Tuning a minibinder against a DUF3060 protein

The surface covered by the binder was a patch of strands and loops on a DUF3060 domain-containing protein from Sphingomonadaceae. It was rich in glycine, alanine and serine, which leave much of the backbone exposed, and it included two glutamates. The 69-residue minibinder met it with two helices and the loop between them.

Target sequence: MMLICTVLATATLSGASAAQTTFEGAGQESRLDCDGGEAHITGASNRITVDGPCELLSVEGAGNIVSVDLSAKSAIRVVGSSNRITWRAPEKARPRISSTGAGNSIRRAQ

Starting binder: SSEEVEVSVRDGIVELRLGGEVVRAPAPSRPIRVVVRALLSGELSEDQRESTGRALLEFLREAAAAAQQ

Folding the sequences together gives this model.
């Protein structure tokens, strides 16, 4: 009859962590969903659509083309070369942007 | 495609051949390893290989320039 009930209550607290969606590929086309959390994309020559809202978009690699919906408070991190990021956010919101490498493009969608 | 792209890894050194140009660099960083793996995978189309190879070349050049500063 031990306190098995206490284990049930503690399991719900783990669900408070931010969601993380990861993708790794080469020459792939895919759609991801941040569900309010983070999206991490790694690879080369991928075309990825990321449904939001996202608090963080991280892209690592070369020649990736990414479209992302950002939350009001967000960040974009790009490491690599020739990655093209197009982002959307609530009217006045802008992500914090970090880009390392060469030829990366990070622009607001029209 | 107009340009051949060849990549190889030997003793931790990445060698990239693109349009008659040859670049060699250590590949300790994860972004470089990811791109090399993509080029070796056979999953890229001919056009994707060329664009990915150019992107890798730019990345290697930028990394080399940063290390010298």
């Amino acid at each position: 009859m031990m306190l098995i009930c206490t284990v049930l209550a503690t399991a719900t607290l783990s669900g408070a962590s931010a969601a993380q969606t990861t993708f790794e590929g080469a020459g792939q086309e895919s759609r991801l969903d941040c569900d309010g959390g983070e999206a991490h994309i790694t690879g080369a020559s991928n075309r990825i659509t990321v449904d939001g809202p996202c608090e963080l978009l991280s892209v690592e690699g070369a020649g990736n083309i990414v479209s992302v919906d950002l939350s009001a408070k967000s960040a974009i991190r790009v490491v690599g070369s020739s990655n093209r990021i197009t982002w959307r956010a609530p009217e006045k919101a802008r992500p914090r942007i970090s880009s390392t490498g060469a030829g990366n493009s990070i622009r607001r969608a029209q | 495609s107009s340009e051949e792209v060849e990549v190889s890894v030997r003793d931790g050194i990445v060698e990239l051949r693109l349009g008659g140009e040859v670049v060699r660099a250590p590949a300790p960083s994860r972004p470089i390893r990811v791109v090399v793996r993509a080029l070796l995978s056979g999953e890229l189309s001919e056009d994707q290989r060329e664009s990915t190879g150019r992107a890798l070349l730019e990345f290697l050049r930028e990394a080399a320039a940063a290390a010298q500063q």

Each mutant was made from the working design, the best binder up to that point, and compared with it. All structures and outcomes here were computed, and none was checked by experiment.

Consider P31I with V35H, both in the first helix, which together worsened predicted binding. Pro31 had rested on the target's Glu60 and Val79, whereas isoleucine reached Val79 and Thr100. Val35 had covered the target's Gly61 and Ala62, whereas histidine lay on Gly80 and hydrogen-bonded to Ser81. The binder shifted, gaining some contacts but losing those with the target's Ala26, Thr42 and Gly43.

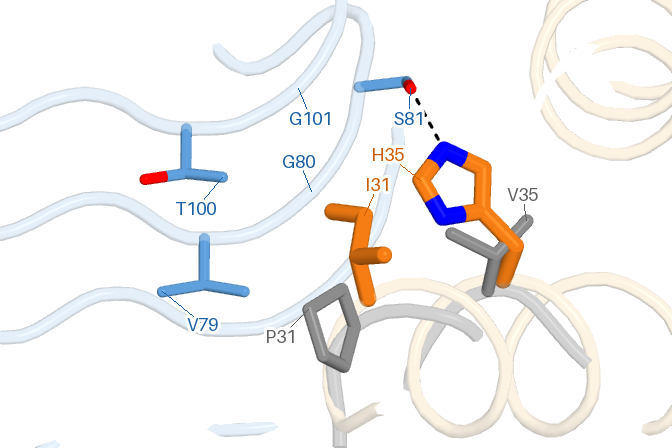
P31I and V35H near target Val79, Ser81 and Thr100, with the old binder laid onto the new pose, old side chains in gray, new ones in orange and target residues in blue. These views use one predicted model apiece and draw its polar contacts as dashes; the description keeps to bonds found in a majority of the models.

The effect of R30Y on predicted binding was strongly detrimental. Arg30, in the first helix, had formed a salt bridge with the target's Glu60, and with tyrosine there the binder had no reliable placement. A neutral ring cannot replace that charge pairing, which probably helped anchor the helix.

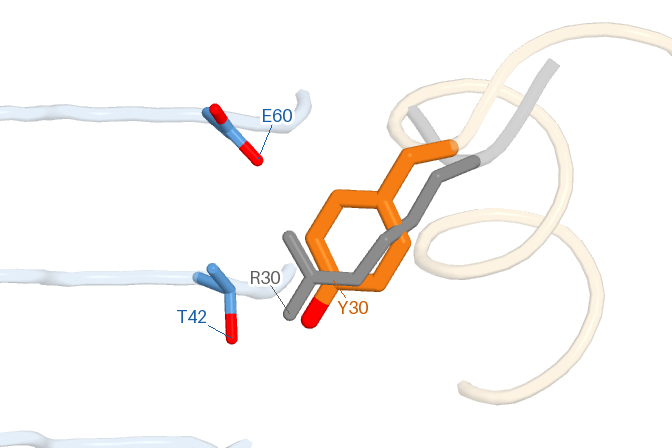
R30Y beside target Thr42 and Glu60.

After L44F, predicted affinity was greatly reduced. Leu44, in the binder's loop, had sat against the target's Ala26, and the mutant could not be docked with confidence. A rigid aromatic ring may have been a poor fit against so small a residue.

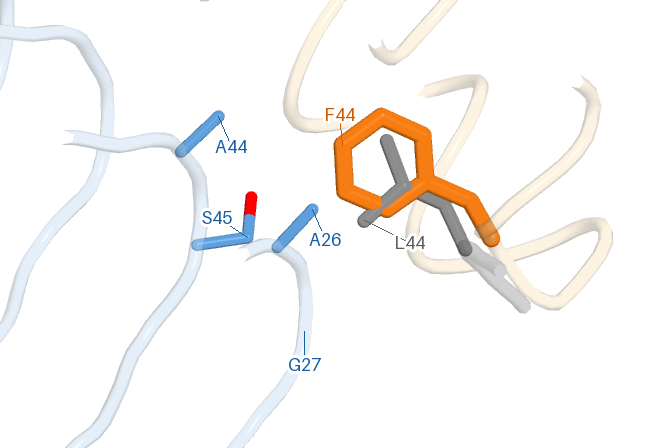
L44F beside target Ala26 and Ser45.

Evaluated together, F59Y and E62A in the second helix gave a binder predicted to bind more strongly. Tyrosine covered the target's Gly80, Ser81 and Gly101 just as phenylalanine had, and flat rings generally suit exposed glycine backbone. Glu62 had leaned on the target's Gly101 and Ala102, while alanine only grazed Ala102. The contacts did not explain the gain, and neither substitution was tested alone. Both entered the working design.

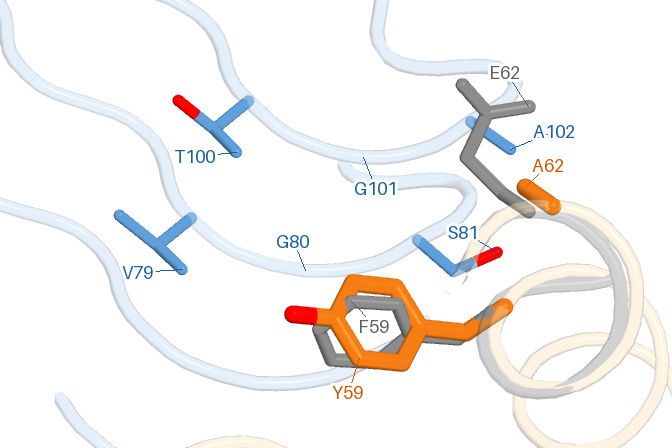
F59Y and E62A near target Gly80, Ser81, Gly101 and Ala102.

Bearing Y59H, the binder was expected to bind much less strongly. Histidine kept the target's Gly80 and Ser81 and added a hydrogen bond to the serine, but no longer reached Gly101. Since phenylalanine and tyrosine both spanned this stretch, coverage by a larger, less polar ring seemed to matter more than the added bond.

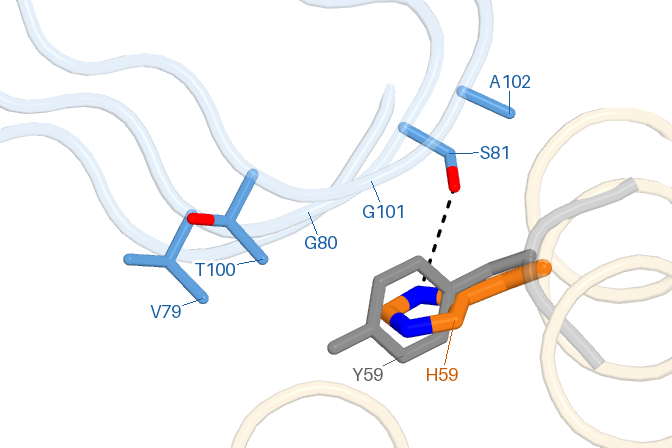
Y59H over target Gly80, Ser81 and Gly101.

The consequence of S41W was weakened binding in the model. Ser41, in the first helix, had just brushed the target's Ala26, and tryptophan found no consistent partner. The binder's Arg30 traded its salt bridge with the target's Glu60 for one with Glu24, its Pro31 left target Val79, and its Val35 picked up target Ala44. The added bulk apparently disturbed the helix's seating.

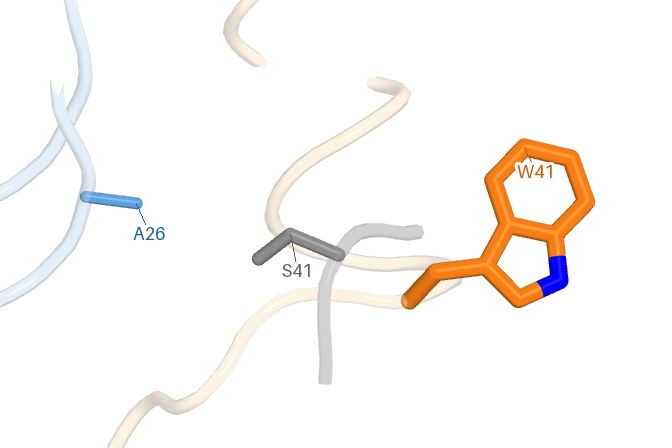
S41W near target Ala26.

Now take L44Y, which sharply worsened predicted binding. Leucine's contact with the target's Ala26 gave way to a complex with no dependable arrangement. The result echoed phenylalanine, suggesting that a hydroxyl did nothing to make a ring fit this loop position.

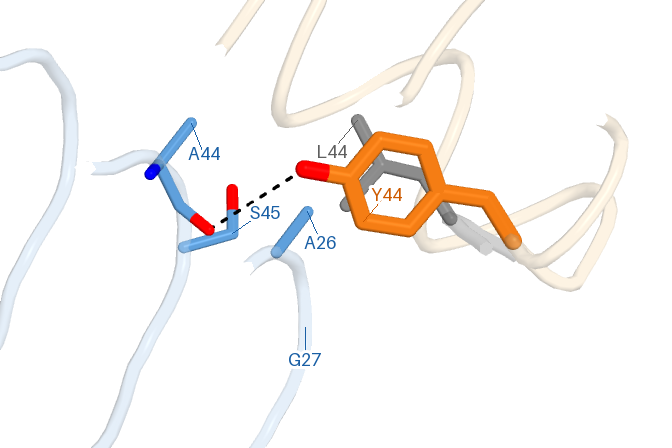
L44Y beside target Ala26 and Ser45.

The computed effect of R30Q with A55E was highly unfavorable, and the binder's position became uncertain. Glutamine removed the charge that had paired with the target's Glu60. Ala55, in the second helix, had been close enough to the target's Ser81 for a backbone hydrogen bond, so glutamate may have crowded that spot. Either change could have been responsible.

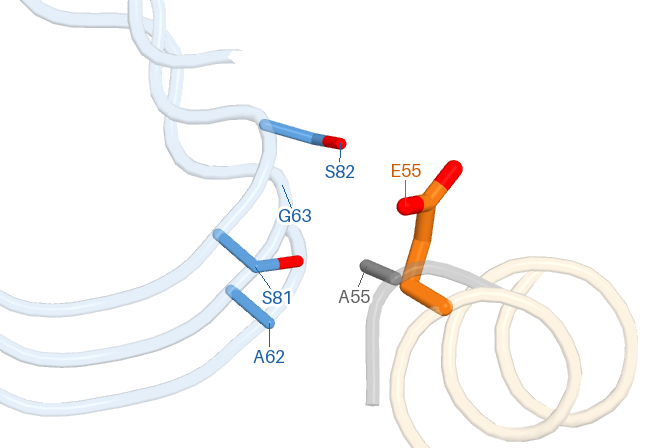
A55E near target Ser81 and Ser82.

Following T52A and E58D, both in the second helix, predicted affinity fell steeply. Thr52 had hydrogen-bonded to the target's Ser45, while Glu58 had bonded to Ser82 and lain against Ala102. No convincing complex emerged. Alanine lacks threonine's hydroxyl and aspartate has less reach than glutamate, so both bonds were plausibly at risk.

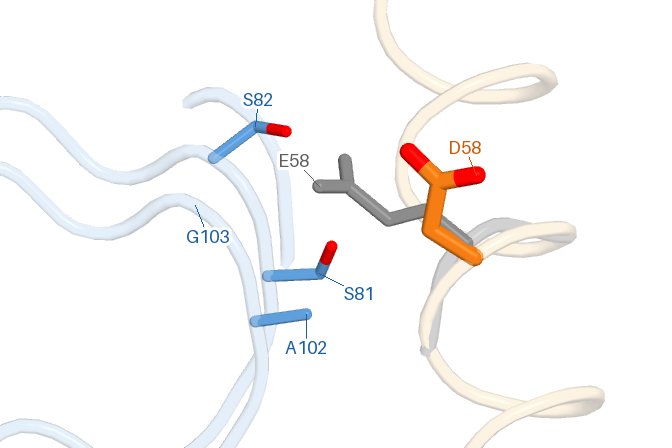
E58D near target Ser82 and Ala102.

Tested as a pair, V35M and Q48H produced a binder predicted to bind far more weakly. Valine's fit on the target's Gly61 and Ala62 became a glancing contact between methionine and Gly80. In the second helix, Gln48 had rested on the target's Ser45, but histidine met Gly63 and Ser82. The binder adopted a different pose, perhaps because the new shapes did not fit the original sites.

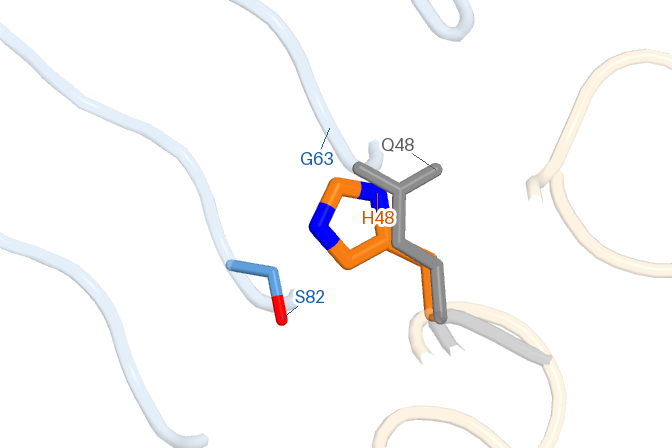
Q48H near target Gly63 and Ser82, with the old binder laid onto the new pose.

Carrying V35T and A38G, the binder was expected to hold the target much less tightly, and it had no trustworthy pose. Val35 had covered the target's Gly61 and Ala62, and Ala38, a turn further along, had touched the target's Ala44. Threonine adds polarity, while glycine removes a methyl group and tends to loosen helices. Either could have undermined this close nonpolar fit.

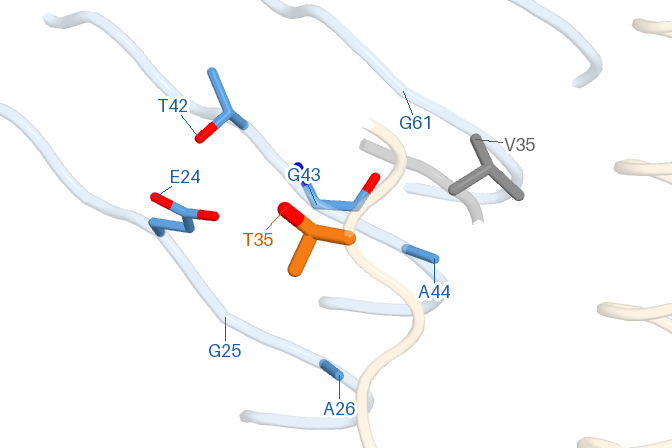
V35T near target Gly43, Ala44 and Gly61, with the mutant laid onto the earlier design's pose.

The result of P31M was strengthened binding in the prediction. Methionine kept proline's contacts with the target's Glu60 and Val79, extended over Gly61 and Gly80, and made a backbone hydrogen bond to Glu60. Its flexible chain probably settled along the shallow surface, and replacing proline also frees a backbone NH for bonding. P31M joined the working design.

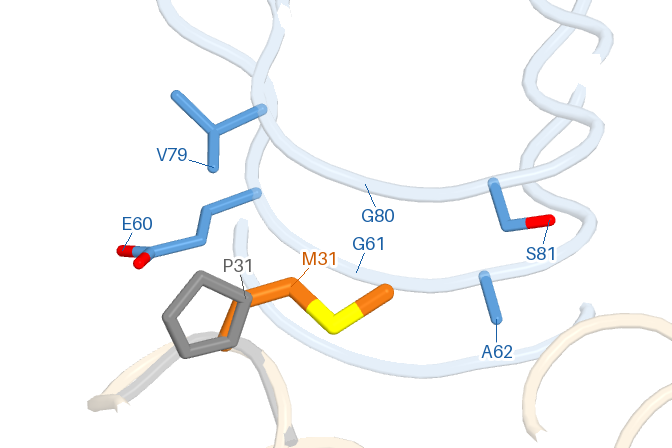
P31M against target Glu60, Gly61, Val79 and Gly80.

Consider L44P, which made predicted binding far worse. Where leucine had lain on the target's Ala26, proline made no lasting contact. It is shorter and constrains the backbone, so it may have both fallen short and reshaped the loop.

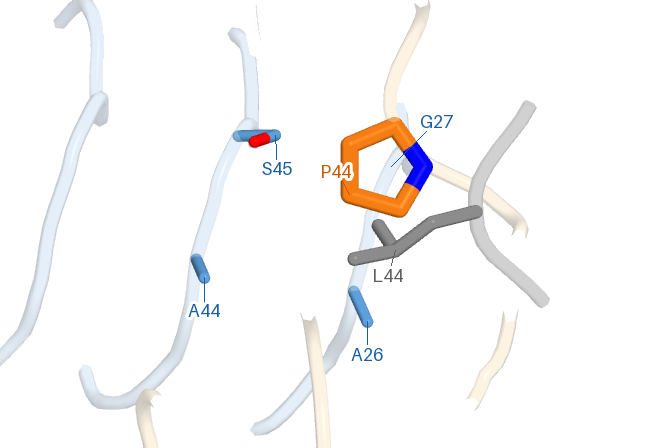
L44P beside target Ala26 and Ser45.

The modelled effect of V35A with Y59E was severely detrimental, leaving no well-defined complex. Alanine offered less surface than valine to the target's Gly61 and Ala62, and glutamate put a charge where the ring had covered Gly80, Ser81 and Gly101. Both helices probably lost packing, though their shares could not be separated.

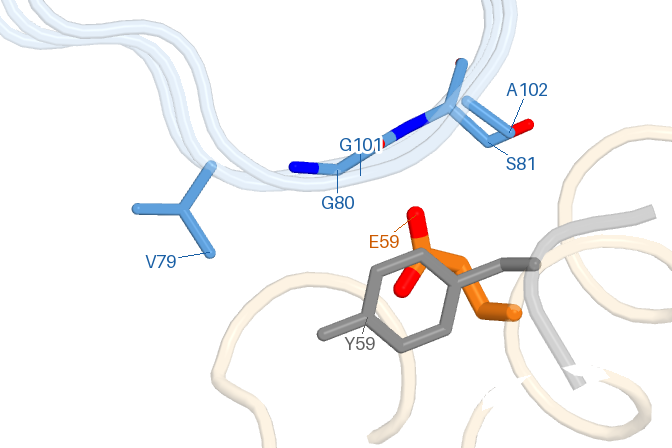
Y59E near target Gly80, Ser81 and Gly101, with the mutant laid onto the earlier design's pose.

After L44I and Q48E, expected affinity was much reduced. Isoleucine kept leucine's contact with the target's Ala26 and added Ser45, while glutamate only skimmed the Ser45 that glutamine had rested on. These modest changes did not readily explain so large a drop, though a new negative charge may have been unwelcome on an acidic patch.

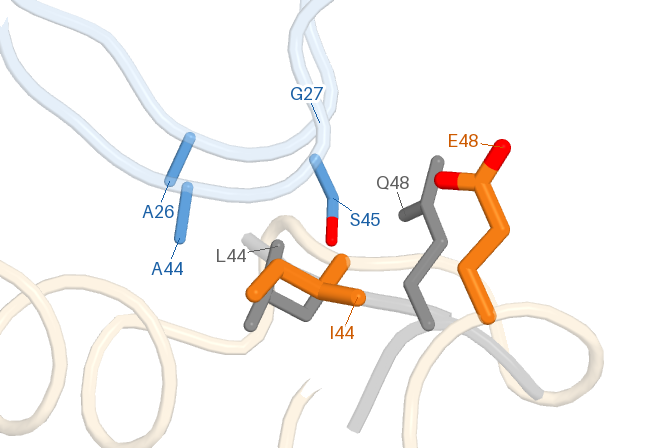
L44I and Q48E near target Ala26 and Ser45.

Evaluated in combination, L44W and Y59L gave a binder predicted to bind far more weakly, with no credible docking. Tryptophan brought a still larger ring to the site facing the target's Ala26, and leucine removed the flat ring from Gly80, Ser81 and Gly101. Earlier single substitutions made both changes suspect.

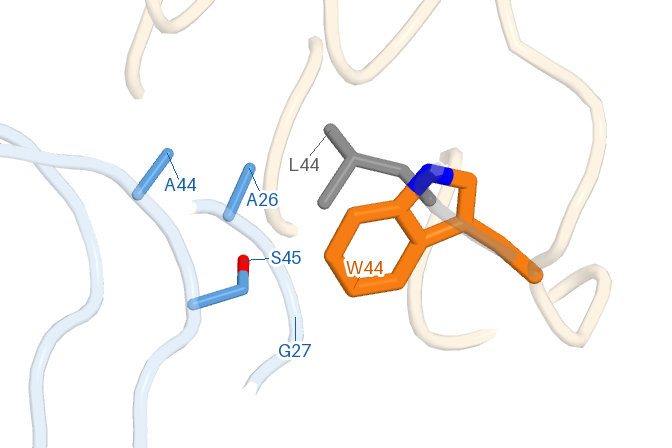
L44W beside target Ala26 and Ser45.

The best design overall carried P31M, F59Y and E62A. It was predicted to bind far better than the starting binder, with a confidently modelled interface.

Final binder: SSEEVEVSVRDGIVELRLGGEVVRAPAPSRMIRVVVRALLSGELSEDQRESTGRALLEYLRAAAAAAQQ

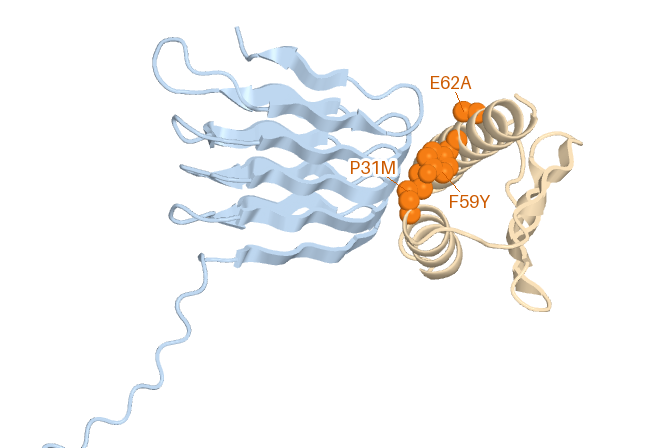
The whole final complex, with the target in pale blue, the binder in pale orange and the side chains that differ from the start as orange spheres.

The predictions favored a binder that lay close along this target's small residues. The clearest preferences were for arginine at position 30 to pair with the target's Glu60, methionine at 31 to spread toward Val79 and Gly80, and leucine at 44 against Ala26. Position 59 favored a large aromatic ring spanning the target's Gly80, Ser81 and Gly101, with tyrosine there and alanine at 62 supported only as a pair.

Evidence elsewhere was less direct, coming from paired substitutions or from contacts alone. It favored keeping the compact nonpolar Val34, Val35, Ala38 and Ala55, along with Arg37 for its salt bridge to the target's Glu24. It also favored polar side chains able to reach the target's serines, with Gln48 and Thr52 at Ser45 and Glu58 at Ser82.

The models disfavored tyrosine at 30, aromatic rings or proline at 44, tryptophan at 41 and histidine at 59. Every mutant that introduced a glutamate also fared much worse, though always alongside a second change. On this surface, the predictions favored close coverage that preserved the pose over added bulk or an extra hydrogen bond gained at the cost of packing.